Antibody Fv design against a PadR family transcription regulator

The starting design is an antibody Fv that sits with both variable domains against a patch of helix, loop and strand on its target, the transcription regulator PadR N-terminal domain-containing protein. All structures here, and all judgments of whether binding rises, falls or holds, are computed rather than measured.

Target sequence: MTREHTSSSEYAEQLATQLRKGFLAYCVLKTCSHEPKYTSDIITQLRDAELVVVEGTIYPLLSRLQKDGLLSHEWQESEHGPPRKYYKTTDFGDEVVTQVGKKIAALTATMKKL

Starting design: VH: QVQLQESGPGLVKPSETLSLTCTVSGFSVSSYAWHWVRQAPGKGLEWLGVISRSGSTKYNTPFTSRLTISVDTSKNQFSLKLSSVTAADTAVYYCARSLSGAFDHWGQGTLVTVSS VL: EIVLTQSPDFQSVTPKEKVTITCRASQSVSENLHWYQQKPDQSPKLLIKHVSTLESGIPSRFSGSGSGTDFTLTINSLEAEDAATYYCQQRRTGVITFGQGTKLEIK

The predicted pose of the binder on its target:
């Protein structure tokens, strides 16, 4: 059977994209669970961990995680400039991070059996 | 409005345990990551370790066997215990809060002298 | 361990002059570099975070620049109150280190 419309490279990228969506959300939550962070620091920390981060993806993701109750934000007041926004995980977000971490470990174990 | 206040004995005998407490005002101790930093007389700043919002700790390598950082949410405090001290542990000890990796609030520091 | 080396260790400076302090990292710290001022018998005070962002309440004569391994703190038109020791600090991967410090004195 000939596959004329979707190359193996294209199909592999489609699957990899779906995998990365959930993983990026977990990574954002994980880094915010350690301490409150500015958006720029979230991006820097993820890039320093060698995760490919597209800024146009991060802002909608943060908004969604906040709307879903996994993140909250606070404002740091400034005497000489505008307030700066920080994100941190909620208690619910911390529980989700822990549970997703266990599921990732289980996936790694499954891969080793295959 | 946010204040950090170190407290504890100013004099500790060699081989004993150095114990300090940082009392946090203006914020819940469970809302941020909290650090201990020390400065020996005439020397630079040395990071000791951190306790994160989740309660997990990370210690600077030379201190991993001797250092314990803990939190008491009911008193809004976090604490340092450093065992088996020597004269080399004489320093001003600071508690500090981090935000995006920078220390934006510091206690005033407390001198601990290790001497017989 | 990422080592931060400051230059110079000590500098005696004249008021109103420009002062430059450097901080070199033994490996890249990206933008994870912060600057502190410590006056005698006082706690450190955050001046600049993430290379170039002034903390609230810090005079505009202070500025920071650099990236990767080489960073600079600049004081334009030095004032007498700027006599202090200055430290750089990094947190790339969760382990924190400080530079050895640069002491500024006023002539």
């Amino acid at each position: 059977m000939t596959r004329e419309h979707t190359s193996s490279s294209e199909y592999a990228e489609q699957l990899a994209t779906q995998l990365r969506k959930g993983f990026l959300a977990y990574c954002v939550l994980k880094t915010c669970s350690h301490e409150p962070k500015y958006t720029s620091d979230i991006i820097t920390q993820l890039r320093d961990a060698e995760l490919v981060v597209v800024e146009g993806t991060i802002y909608p993701l943060l908004s969604r995680l906040q709307k879903d109750g996994l993140l909250s934000h606070e404002w740091q007041e400034s005497e000489h400039g505008p307030p700066r926004k920080y994100y941190k995980t909620t208690d619910f977000g911390d529980e989700v991070v822990t549970q997703v971490g266990k599921k990732i470990a289980a996936l790694t174990a499954t891969m080793k059996k295959l | 409005q946010v204040q950090l206040q170190e407290s504890g004995p100013g004099l500790v005998k060699p081989s004993e345990t150095l114990s300090l407490t940082c009392t946090v005002s203006g914020f819940s101790v469970s809302s941020y990551a909290w650090h201990w930093v020390r400065q020996a007389p005439g020397k630079g700043l040395e990071w000791l370790g951190v306790i994160s919002r989740s309660g997990s700790t990370k210690y600077n390598t030379p201190f991993t066997s001797r250092l314990t950082i803990s939190v008491d949410t009911s008193k809004n405090q976090f604490s340092l215990k450093l065992s088996s001290v020597t004269a080399a542990d004489t320093a001003v000890y600071y508690c500090a809060r981090s935000l995006s990796g920078a220390f934006d609030h510091w206690g005033q520091g407390t001198l601990v002298t290790v001497s017989s | 361990e990422i080592v931060l080396t400051q230059s110079p260790d000590f500098q005696s400076v004249t008021p109103k002059e420009k002062v430059t302090i450097t901080c070199r990292a033994s490996q890249s710290v990206s933008e994870n570099l912060h600057w502190y001022q410590q006056k005698p018998d006082q706690s450190p005070k955050l001046l600049i975070k993430h290379v170039s962002t002034l903390e609230s309440g810090i005079p505009s004569r202070f500025s920071g620049s650099g990236s990767g391994t080489d960073f600079t703190l600049t004081i334009n038109s030095l004032e007498a109150e700027d006599a202090a020791t200055y430290y750089c600090q990094q947190r790339r991967t969760g382990v924190i280190t400080f530079g050895q410090g640069t002491k500024l004195e006023i002539k």

Numbering is sequential along each chain. Binder residues carry VH or VL, and residues without a prefix are the target's.

CDR-H3 lies along the loop from E35 to Y38, where VH S100 hydrogen bonds to the target backbone and to nearby D41. VH R53 bonds to H34 and T89 and forms a salt bridge with D94. VL R91 pairs with E35 and D41, VL R92 meets the helix at Q45 and D48, and VL K49 and VL H50 contact Y38. Each variant is made from, and compared with, the best design so far, called the incumbent.

The predicted effect of VH L99F on binding is neutral. The CDR-H3 leucine rests against P36 and Y86, and the larger phenylalanine keeps both while reaching Y38 and Q76. The backbone hydrogen bond from VL R92 to Q45 is lost, which may offset that gain. The starting design remains the incumbent.

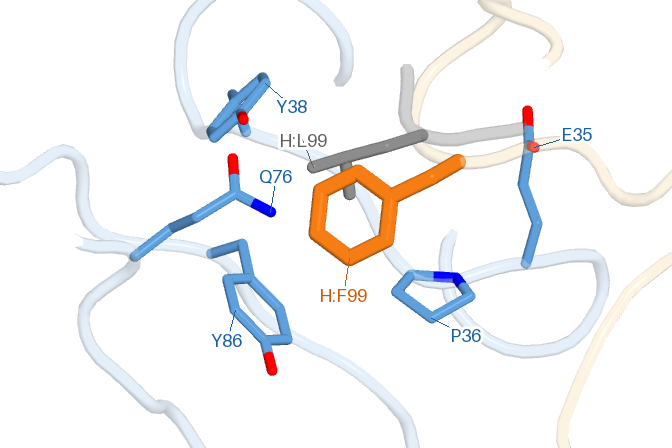
VH L99F is shown with the old side chain in gray, the new one in orange, and target residues including P36, Y38, Q76 and Y86 in blue. Dashes in these pictures mark polar contacts in a single prediction; the text goes by what most predictions agree on, which may be fewer bonds.

For the VL T53W variant, predicted binding to the target improves greatly. Threonine at this CDR-L2 position only grazes R84, whereas tryptophan lies against both Y38 and R84. A broad indole ring suits aromatic and guanidinium neighbors, which probably explains the gain. VL N32 also acquires a hydrogen bond to D41, although VL R91 comes close to the similarly charged K37. This variant becomes the incumbent.

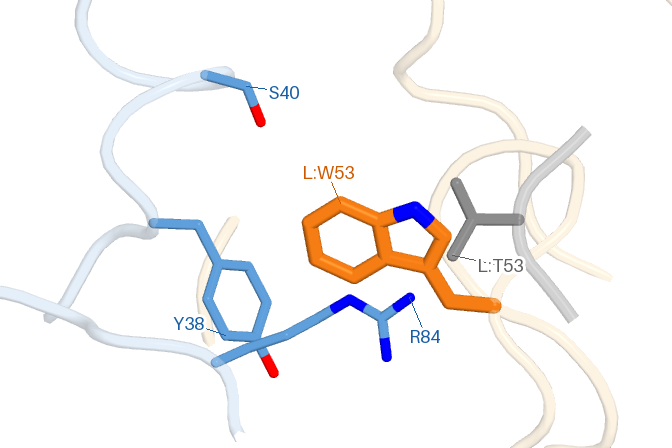
VL T53W is shown with Y38, S40 and R84.

Under VL K49S, computed affinity for the target goes down. The framework lysine hydrogen bonds to Y38 and Q76, while the shorter serine bonds to R84 instead. VL W53 gains contact with Q76, E77 and S78 but leaves Y38, suggesting that these additions cannot replace the hold on the tyrosine. The edit is dropped.

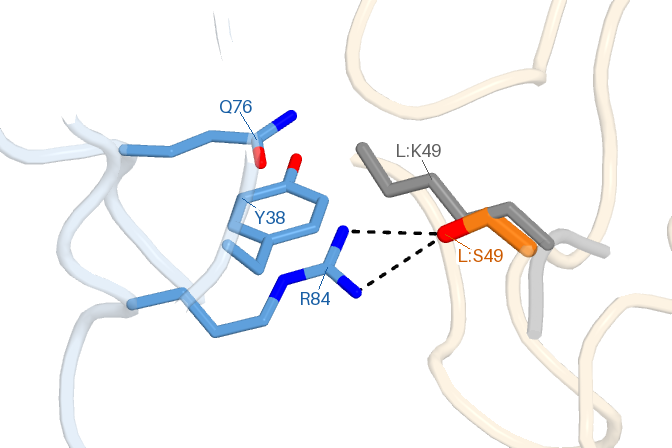
VL K49S is shown with Y38, Q76 and R84.

The effect of VL S30K on binding is predicted to be detrimental. The CDR-L1 serine skims T44 and D48, and lysine skims only T44, forming no salt bridge with the aspartate. The cost may lie elsewhere, since the bonds from VL N32 to D41 and from VL K49 to Y38 disappear. Serine stays.

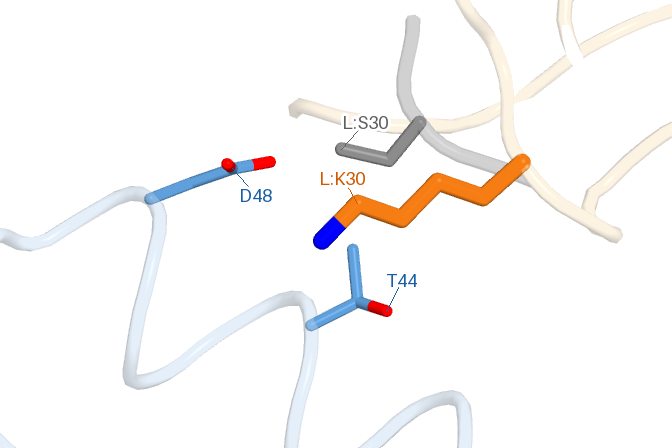
VL S30K is shown with T44 and D48.

For the VL R92Y variant, binding is expected to deteriorate. Tyrosine preserves this CDR-L3 position's backbone bond to Q45 and its contact with D48, but not the salt bridge that arginine makes with D48 in the incumbent. Positive charge therefore seems useful beside this acidic helix, and arginine is retained.

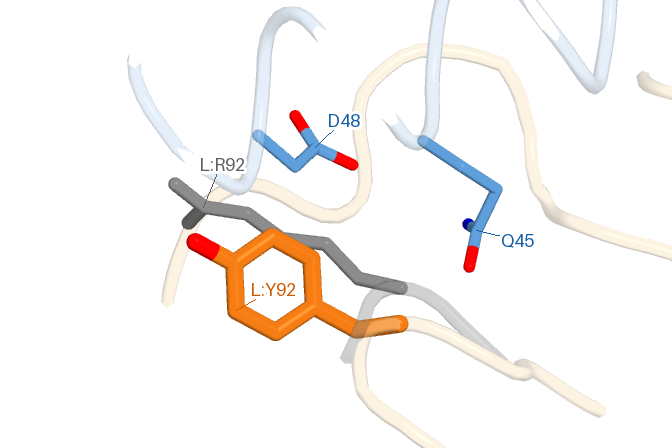
VL R92Y is shown with Q45 and D48.

Under VH S52N, modelled affinity holds steady. Serine and asparagine both lean on H34 from CDR-H2, and the amide adds no hydrogen bond to the target. VH L99 loses touch with P36 at no evident cost. The incumbent is unchanged.

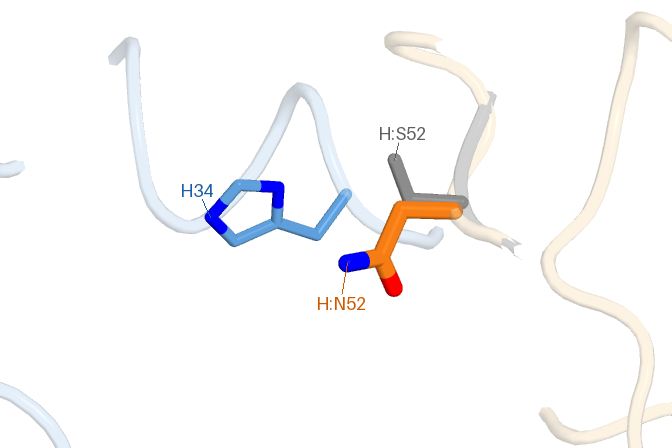
VH S52N is shown with H34.

VH A33V has a detrimental effect on predicted binding. The CDR-H1 alanine scarcely reaches H34 and E35, while valine presses against E35 and VH S52 loses its contact with H34. A branched nonpolar group may crowd a glutamate that already has several polar partners. A new salt bridge from VH R53 to D91 apparently does not compensate, and the edit is dropped.

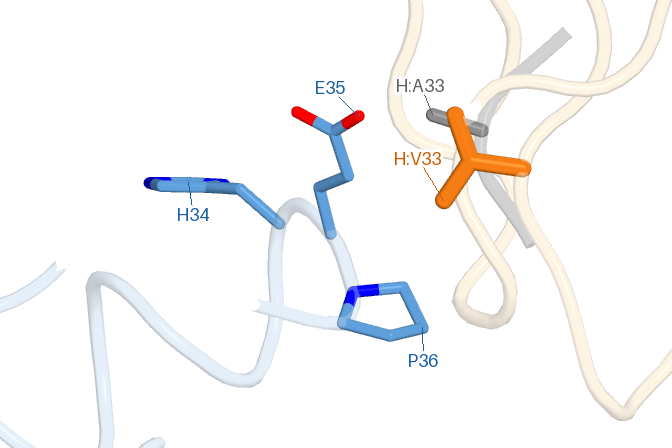
VH A33V is shown with H34, E35 and P36.

For the VL S56N variant, binding is predicted to improve. The CDR-L2 serine hydrogen bonds to E79, whereas asparagine bonds to the backbone of E77 and E79 and also rests against E79. Its longer amide appears to fit this loop better, even though the backbone bond from VL I58 to H80 is lost. The incumbent now carries VL T53W and VL S56N.

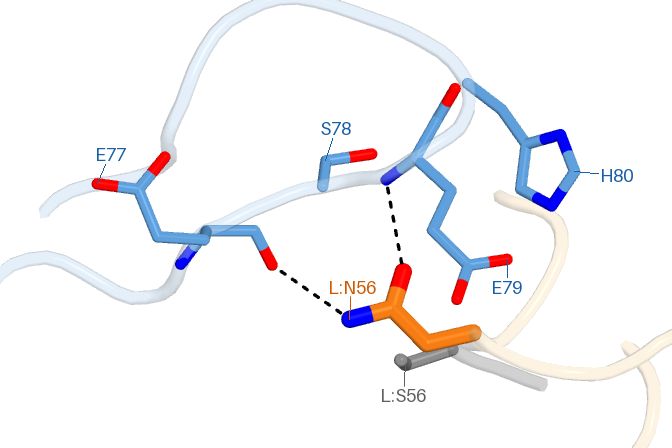
VL S56N is shown with E77, S78, E79 and H80.

Under VH S56E, computed affinity stays about level. This CDR-H2 serine brushes H34, and glutamate instead forms a salt bridge with K30. Such a pair may only repay the cost of taking two charges out of water. The edit is not carried forward.

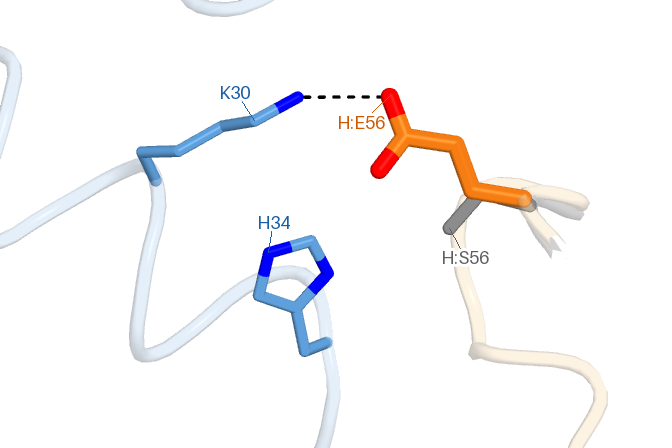
VH S56E is shown with K30 and H34.

The modelled effect of VH Y32R on binding is unfavorable. Both side chains contact P36 from CDR-H1, and arginine adds a hydrogen bond to Y86. However, VL N32 and VL H50 lose their contacts with D41, and an aromatic ring may be the better partner for proline. Tyrosine stays.

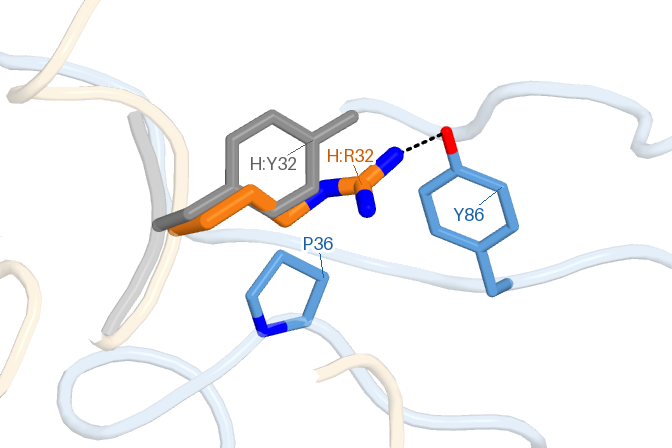
VH Y32R is shown with P36 and Y86.

For the VL N32D variant, predicted binding deteriorates. The CDR-L1 asparagine hydrogen bonds to D41, while aspartate puts a negative charge beside that carboxylate. The two side chains are nearly the same size, so trading a hydrogen bond for repulsion is the likely cause. The incumbent stands.

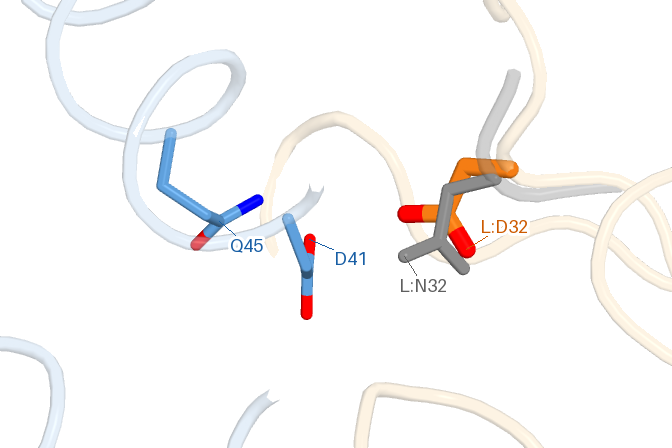
VL N32D is shown with D41 and Q45.

Under VL K49L, expected affinity goes down sharply. Leucine touches Y38 but cannot make lysine's hydrogen bonds to Y38 and Q76. VL H50 also comes away from Y38, and VH S100 loses its backbone bond to E35. Together with the serine result, this suggests that the position needs lysine's long reach and charged tip, and lysine is kept.

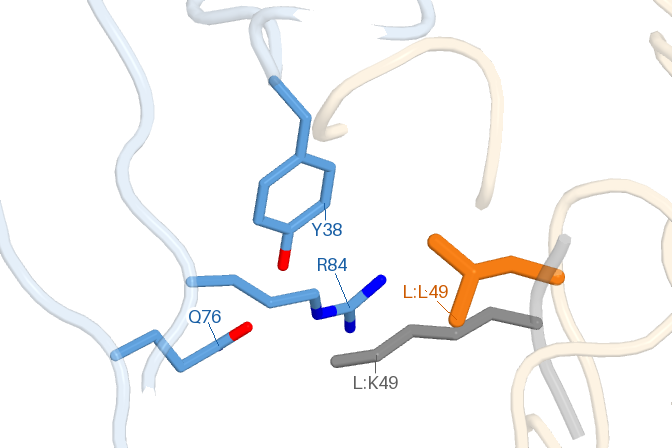
VL K49L is shown with Y38, Q76 and R84.

The predicted effect of VH S100N on binding is strongly detrimental. Serine fits closely against K37, Y38 and D41, with hydrogen bonds to E35, D41 and the backbone of P36 and Y38. The asparagine variant cannot be placed reliably on the target, so its contacts are unknown. There is plausibly too little room for the larger side chain, and the edit is dropped.

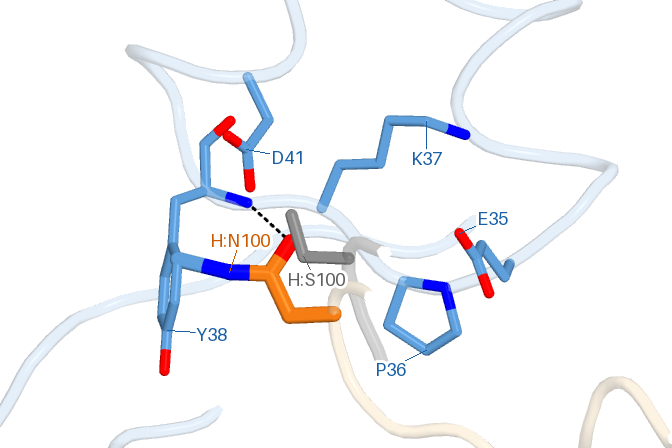
VH S100N is shown with E35, P36, K37, Y38 and D41.

For the VL V51A variant, binding is expected to persist essentially unchanged. Neither valine nor alanine makes lasting contact with the target from this CDR-L2 position, which is consistent with the outcome. The incumbent keeps valine.

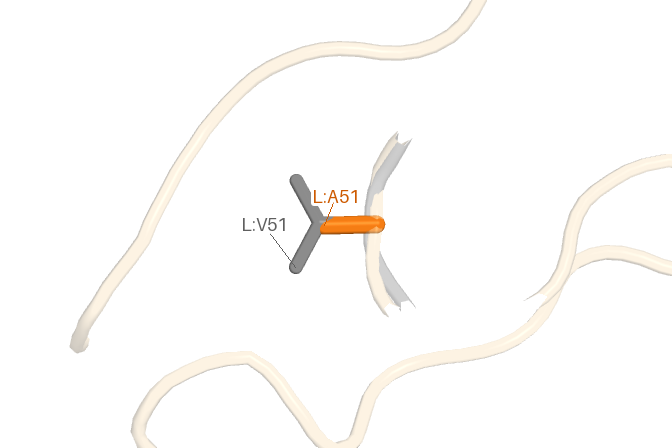
VL V51A is shown with no target residue near enough to draw.

Under VL W53D, modelled affinity falls. Aspartate forms a salt bridge with R84 but gives up tryptophan's packing against Y38 and R84. Elsewhere, VH R53 loses packing against H34 and E35. Matching the charge of R84 appears to be worth less than covering it and the tyrosine, so tryptophan stays.

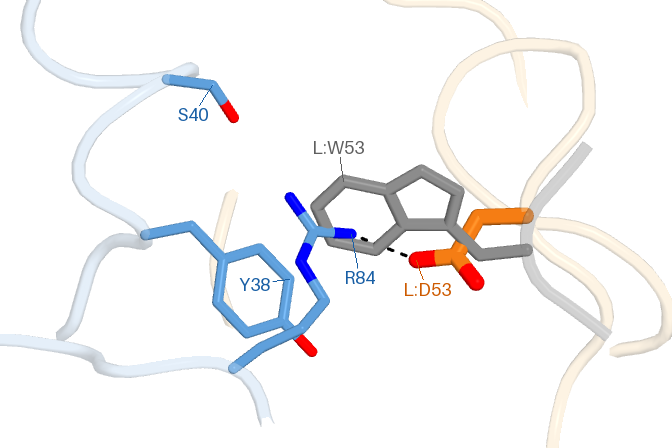
VL W53D is shown with Y38, S40 and R84.

The computed effect of VL T93Y on binding is neutral. The CDR-L3 threonine has no consistent target contact, while tyrosine reaches D48. VH R53 gains a bond to the S33 backbone, but VL R92 loses its bond to Q45, and these changes may cancel. The edit is not kept.

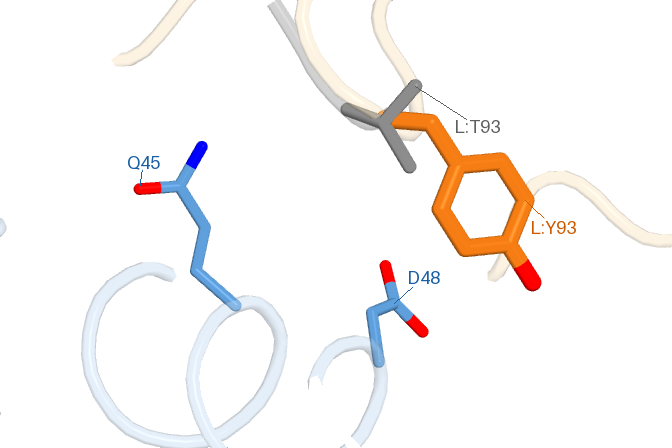
VL T93Y is shown with Q45 and D48.

For the VL W53Q variant, binding is predicted to weaken. Glutamine lies against R84 and hydrogen bonds to it, but lacks tryptophan's contact with Y38. Threonine and aspartate lack that contact too, which suggests that engaging R84 alone is not enough. Tryptophan is retained.

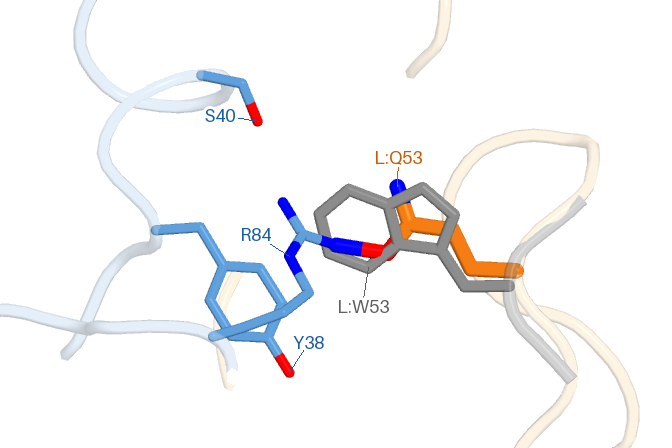
VL W53Q is shown with Y38, S40 and R84.

The best design overall is the starting Fv with VL T53W and VL S56N. Its predicted binding is far better than that of the start, and its interface is modelled with moderate confidence.

Final design: VH: QVQLQESGPGLVKPSETLSLTCTVSGFSVSSYAWHWVRQAPGKGLEWLGVISRSGSTKYNTPFTSRLTISVDTSKNQFSLKLSSVTAADTAVYYCARSLSGAFDHWGQGTLVTVSS VL: EIVLTQSPDFQSVTPKEKVTITCRASQSVSENLHWYQQKPDQSPKLLIKHVSWLENGIPSRFSGSGSGTDFTLTINSLEAEDAATYYCQQRRTGVITFGQGTKLEIK

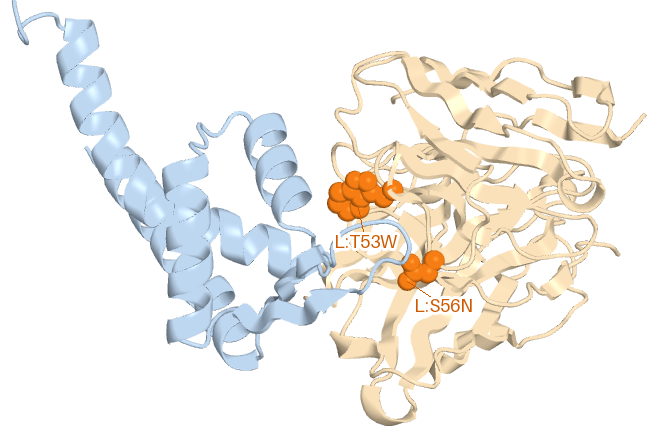
The final complex is shown with the target in pale blue, the binder in pale orange, and the VL T53W and VL S56N side chains as orange spheres.

Against this target, the predictions favor a binder that surrounds Y38 and follows the neighboring loops closely. That means a large aromatic at VL 53 spanning Y38 and R84, lysine at VL 49 bonding to Y38 and Q76, and a small serine at VH 100 against the loop from E35 to Y38. At VL 56, they favor an amide that reaches the backbone of E77 and E79.

The acidic helix appears to want hydrogen bond donors and well-placed positive charge, with VL N32 and VL R91 at D41 and VL R92 at D48. Most of the poorer variants lose the bond from VL N32 to D41, though other contacts change with it. Tyrosine is favored over arginine at VH 32, beside P36. VH R53 and VL R91 are prominent in the modelled interface, but no edit tests them.

The predictions argue against extra bulk at VH 100 or VH 33, negative charge at VL 32, lysine at VL 30, and shorter uncharged residues at VL 49. New contacts from VH 56, VH 99 or VL 93 bring no clear predicted gain, and a polar bond to R84 does not make up for giving up contact with Y38.